Tuning an antibody Fv against the clock protein KaiB

The starting design is an antibody Fv modelled against KaiB, a circadian clock protein from Flavobacteriaceae. All structures and binding effects here are computed, not measured, and could be mistaken.

Target sequence: MDDSSDGSSTTKHKFMLFVSGMSVKSGHAIENLRKICDQYLKDAYELEIIDISRDTEQAAIHQIVAIPTLIKTNPAPRRIILGDLSDKEKVLRILNIRE

Starting design: VH: EVQLVQSGAEVKKPGESLKISCKGSGYNFTGYVIGWVRQMPGKGLEWMGIIFLFIDLSRYSPSFQGQVTISADKSITTAYLQWSSLKASDTAMYYCARLVFSIGFDYWGQGTLVTVSS VL: DIVMTQTPLSSPVTLGQPASISCRSSQSVADDDGIEYLSWLQQRPGQPPRLLIYDASKRFSGVPDRFSGSGAGTDFTLKISRVEAEDVGVYYCMQNLQYPFTFGGGTKVEIK

Numbering is sequential along each chain, not by an antibody scheme. In CDR-H3, heavy-chain Phe101 lies against the target's helical residues Val24, Gly27 and His28, and both it and neighbouring Ser102 hydrogen-bond to target Glu31. CDR-H2 covers target Met22, Ile30, Arg34 and Ile49. Light-chain Tyr37 leans on target His28, while light-chain Tyr99 runs along target Met22 to Val24. Each trial modifies the best design so far, called the parent.

1. With light-chain Leu97Tyr and Tyr99Ile, the binder is expected to bind far less tightly. In the parent, Leu97 only grazes target Val24, whereas Tyr99 rests on target Met22, Ser23 and Val24 and hydrogen-bonds to the Met22 backbone. Isoleucine's side chain cannot make such a bond, but the variant has no reliable pose and either replacement could be responsible. Both are dropped.

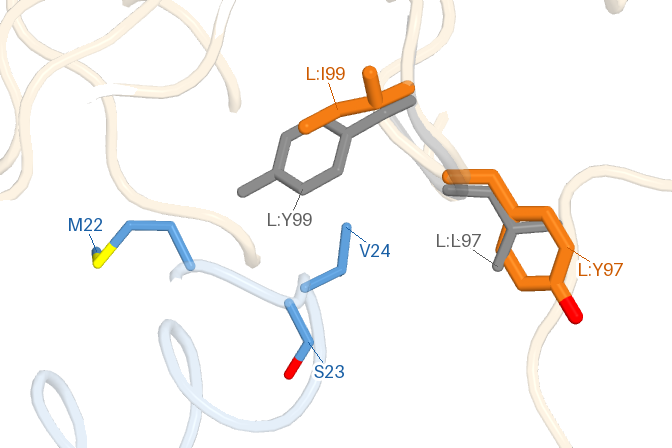
Light-chain Tyr99Ile and Leu97Tyr are overlaid on the parent's pose near target Met22, Ser23 and Val24, with old side chains gray, new ones orange and target residues blue. Each close-up shows one of several predicted models, with close polar atoms joined by dashes; some don't hold up in repeat predictions, and the text doesn't count them.

2. After heavy-chain Phe101Leu, the binder is predicted to hold the target far more loosely than the parent does. Phenylalanine spreads across target Val24, Gly27 and His28, while the leucine variant cannot be placed with confidence. Glycine leaves an open patch on a helix, which a broad, flat ring probably covers better than a branched side chain. The parent stays.

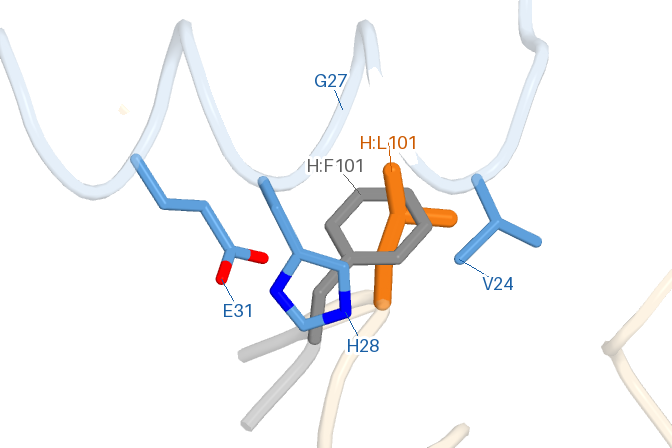
Heavy-chain Phe101Leu is shown with target Val24, Gly27, His28 and Glu31.

3. Heavy-chain Asn28His and Ser58Phe render the binder less potent in predicted binding. In CDR-H1, histidine gives up the asparagine's hydrogen bond to target Asp38. In CDR-H2, phenylalanine merely brushes target Met22, as serine does. Heavy-chain Phe54 also slips off target Ile30 and Ile49, and new contacts with target Met22 and Arg54 apparently do not compensate. Neither replacement is kept.

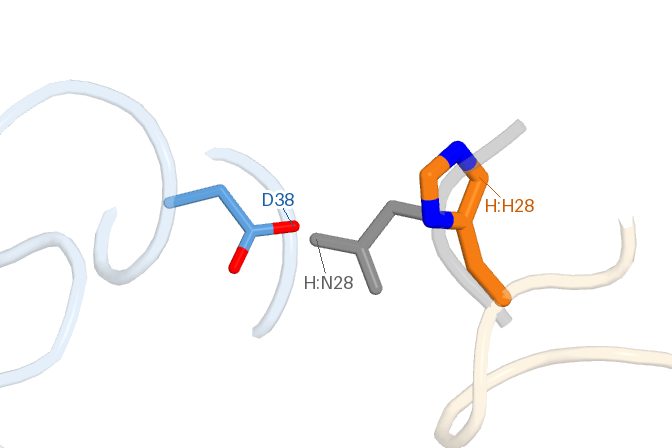
Heavy-chain Asn28His is shown with target Asp38.

4. With heavy-chain Gly31His and light-chain Asp33Asn, the binder is expected to bind more tightly. The CDR-H1 glycine hardly reaches target Arg34, but histidine lies against it and adds a backbone hydrogen bond. In CDR-L1, position 33 sheds a negative charge and goes from no stable contact to a faint one with target Ser86. The histidine offers the more visible explanation, though neither replacement is tested alone. This becomes the parent.

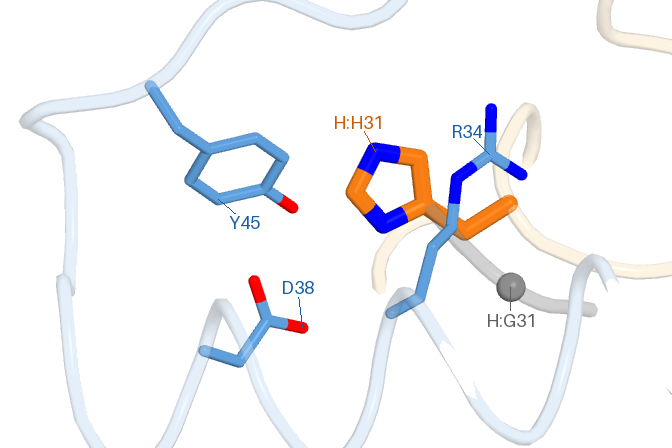
Heavy-chain Gly31His is shown with target Arg34, Asp38 and Tyr45.

5. After heavy-chain Asp56Glu and light-chain Tyr37Asn, the modelled binder holds on about as tightly as the parent does. Either acid at position 56 only skims target Arg54. Asparagine loses most of the tyrosine's contact with target His28, perhaps offset by a new salt bridge from light-chain Asp32 to target Lys25 and a hydrogen bond from light-chain Asn33 to target Ser86. The parent is retained.

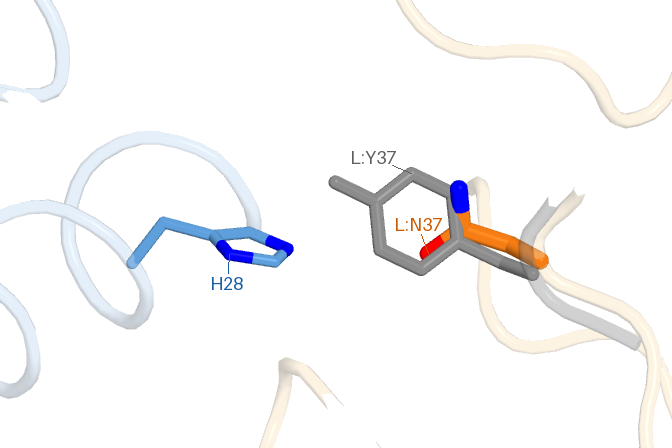
Light-chain Tyr37Asn is shown with target His28.

6. Heavy-chain Phe54Leu and light-chain Tyr99Leu render the binder far less potent in computed binding. Leu54 keeps the contact with target Ile49 but loses Arg34. Leu99 keeps target Val24 but loses Ser23 and the hydrogen bond to the Met22 backbone. Retaining the hydrophobic contacts seems insufficient, even with extra packing from heavy-chain Phe52, though the two effects cannot be separated. Both are discarded.

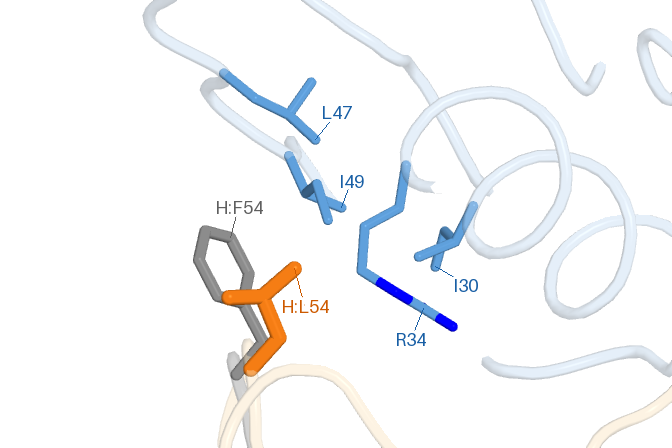
Heavy-chain Phe54Leu is shown with target Ile30, Arg34, Leu47 and Ile49.

7. With heavy-chain Ser102Leu, the binder is expected to bind far less tightly. The parent's serine makes a backbone hydrogen bond to target Glu31, and the variant gives no dependable pose to compare. A bulky, oily side chain may be a poor fit beside this charged part of the helix. Serine stays.

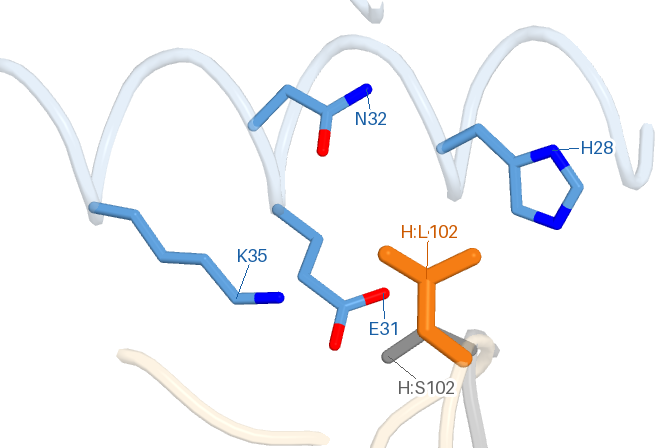
Heavy-chain Ser102Leu is shown with target His28, Glu31, Asn32 and Lys35.

8. After heavy-chain Phe54Glu, the binder is predicted to hold on more tightly than the parent does. The ring's packing against target Arg34 and Ile49 gives way to a salt bridge with Arg34, while heavy-chain Phe52 picks up target Ile30 and Ile49. Pairing with the arginine's charge appears to outweigh the losses, which include the backbone hydrogen bond from heavy-chain His31 to that same arginine. Glu54 is carried forward.

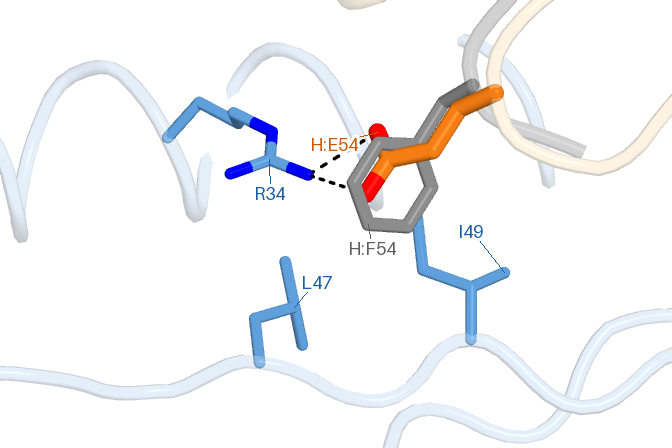
Heavy-chain Phe54Glu is shown with target Arg34, Leu47 and Ile49.

9. Heavy-chain His31Glu and Ser102Leu are predicted to render the binder far less potent at binding. Position 31 still lies on target Arg34, and Leu102 keeps the backbone hydrogen bond to target Glu31 while adding contact with target His28. These contacts do not explain the drop, although Ser102Leu is suspect because it also fares badly alone. The parent is unchanged.

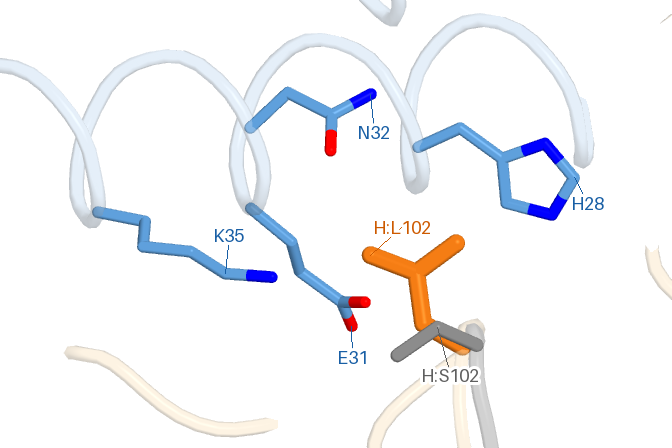
Heavy-chain Ser102Leu is shown near target His28, Glu31, Asn32 and Lys35.

10. With heavy-chain Phe101Thr and light-chain Phe101Ile, the binder is expected to bind much less tightly. The heavy-chain ring spans target Met22, Val24, Gly27, His28 and Glu31, whereas the light-chain ring just grazes Val24. The variant's placement is uncertain. Threonine is probably too small to cover that surface, but the light-chain replacement may contribute too. Neither is kept.

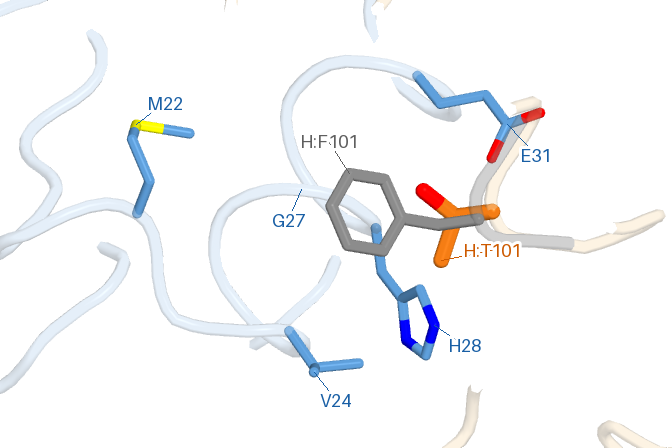
Heavy-chain Phe101Thr is shown with target Met22, Val24, Gly27, His28 and Glu31.

11. After heavy-chain Asp56Ser and light-chain Leu97Thr, the modelled binder holds on more tightly than the parent does. Neither site shows why: Ser56 loses a backbone hydrogen bond to target Arg54, and Thr97 only brushes target Val24, as leucine does. The gain may come indirectly through CDR-L1, where light-chain Asp32 forms a salt bridge with target Lys25 and light-chain Asn33 hydrogen-bonds to target Asp84. Light-chain Asp31 also approaches Asp84, a possible repulsion. Both replacements join the parent.

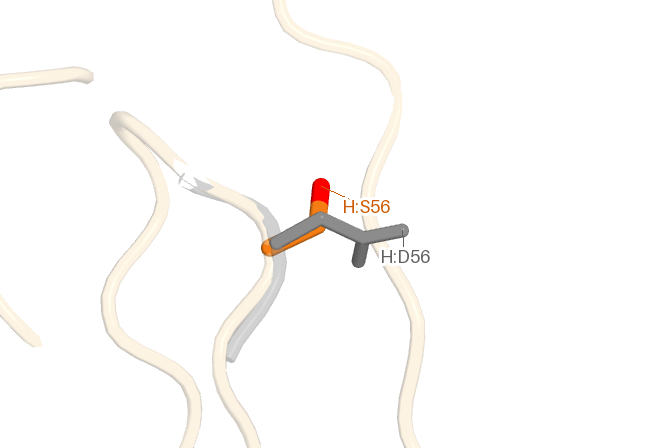
Heavy-chain Asp56Ser is shown with no target residue close enough to draw.

12. Heavy-chain Phe52Leu renders the binder neither more nor less potent in predicted binding. Phenylalanine touches target Met22, Ile30 and Ile49, while leucine keeps only Met22. This suggests that the ring's extra reach adds little here. The parent keeps Phe52.

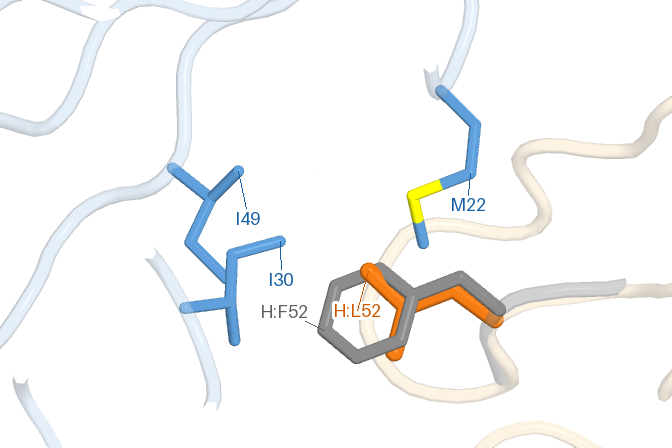
Heavy-chain Phe52Leu is shown with target Met22, Ile30 and Ile49.

13. With heavy-chain Phe52Ile and Phe101His, the binder is expected to bind far less tightly. Ile52 leaves target Met22 and Ile49 and scarcely reaches Ile30. His101 adds a hydrogen bond to target Glu31 but loses Val24, and heavy-chain Ser102 loses its backbone bond to that glutamate. Poorer hydrophobic coverage at either site could be the cause. Both are dropped.

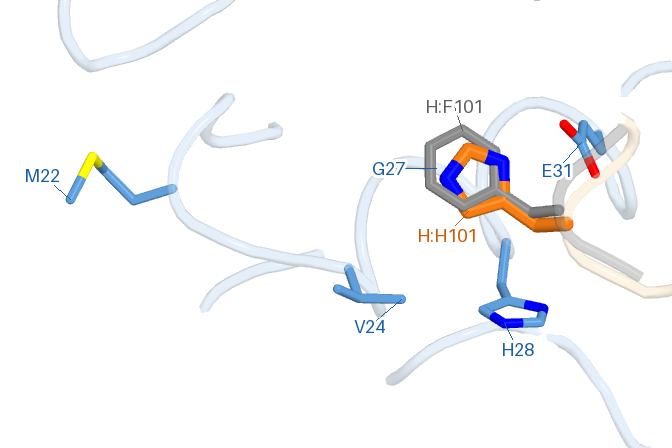
Heavy-chain Phe101His is shown with target Met22, Val24, Gly27, His28 and Glu31.

14. After heavy-chain Phe101Arg, the binder is predicted to hold on far more loosely than the parent does. Arginine could in principle pair with target Glu31, but no trustworthy pose emerges. A flexible, charged side chain presumably cannot reproduce the ring's fit over target Val24, Gly27 and His28. The parent stands.

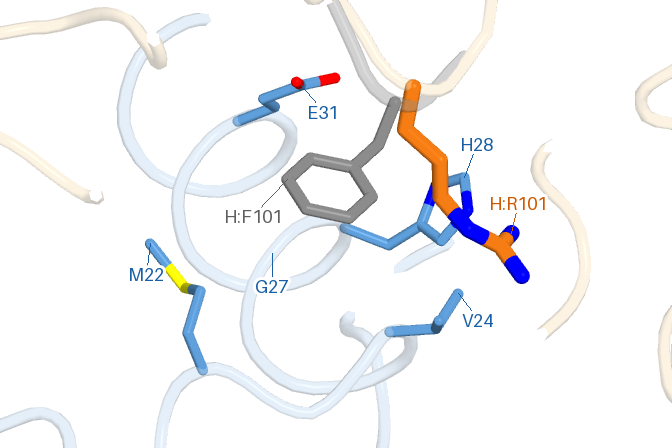
Heavy-chain Phe101Arg is overlaid on the parent's pose with target Met22, Val24, Gly27, His28 and Glu31.

15. Heavy-chain Arg59Leu and Phe101His render the binder far less potent in computed binding. Leu59 loses the arginine's hydrogen bond to the backbone of target Gly21 and only skims Met22. His101 keeps the phenylalanine's contacts and adds a hydrogen bond to target Glu31, yet heavy-chain Ser102 and light-chain Tyr99 lose their hydrogen bonds to the target. The damage may lie in this surrounding network, and it cannot be assigned to one replacement. Neither is kept.

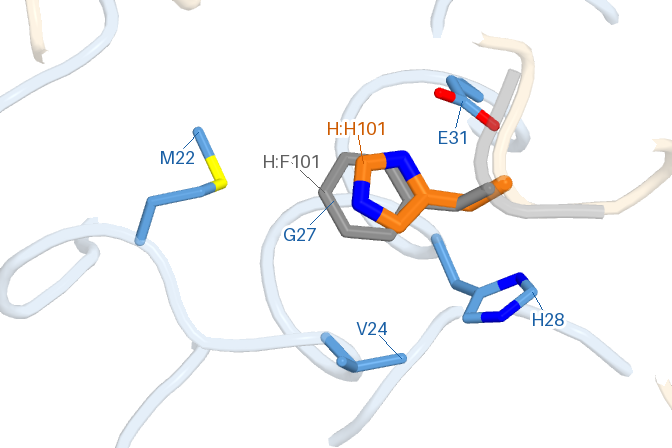
Heavy-chain Phe101His is shown beside target Met22, Val24, Gly27, His28 and Glu31.

The best design overall comes from trial 11 and is predicted to bind far more tightly than the start, with a confidently modelled interface. It carries heavy-chain Gly31His, Phe54Glu and Asp56Ser, plus light-chain Asp33Asn and Leu97Thr.

Final design: VH: EVQLVQSGAEVKKPGESLKISCKGSGYNFTHYVIGWVRQMPGKGLEWMGIIFLEISLSRYSPSFQGQVTISADKSITTAYLQWSSLKASDTAMYYCARLVFSIGFDYWGQGTLVTVSS VL: DIVMTQTPLSSPVTLGQPASISCRSSQSVADDNGIEYLSWLQQRPGQPPRLLIYDASKRFSGVPDRFSGSGAGTDFTLKISRVEAEDVGVYYCMQNTQYPFTFGGGTKVEIK

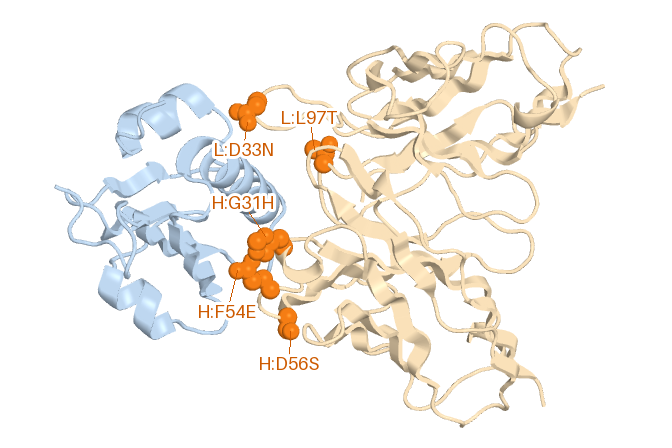
The whole final complex is shown with the target pale blue, the binder pale orange and the side chains that differ from the start as orange spheres.

So what does KaiB want from a binder? At the centre, the predictions favor phenylalanine at heavy-chain 101, lying over target Val24, Gly27 and His28, followed by a small serine at 102, with both making backbone hydrogen bonds to target Glu31. Beside target Arg34, they favor an acid at heavy-chain 54, the only gain traced to a single replacement. Heavy-chain 52 can meet target Met22 with either phenylalanine or leucine.

The remaining preferences rest on paired replacements and are less certain. The predictions favor keeping light-chain Tyr99 and heavy-chain Arg59 as hydrogen-bond donors to the target's Gly21–Met22 backbone. They also favor histidine at heavy-chain 31, small polar residues at heavy-chain 56 and light-chain 97, and a neutral asparagine at light-chain 33 facing target Asp84 and Ser86.

They argue against leucine at heavy-chain 102, aliphatic side chains at light-chain 99 and, above all, giving up heavy-chain Phe101: every variant with leucine, threonine, histidine or arginine there is predicted to bind far more weakly.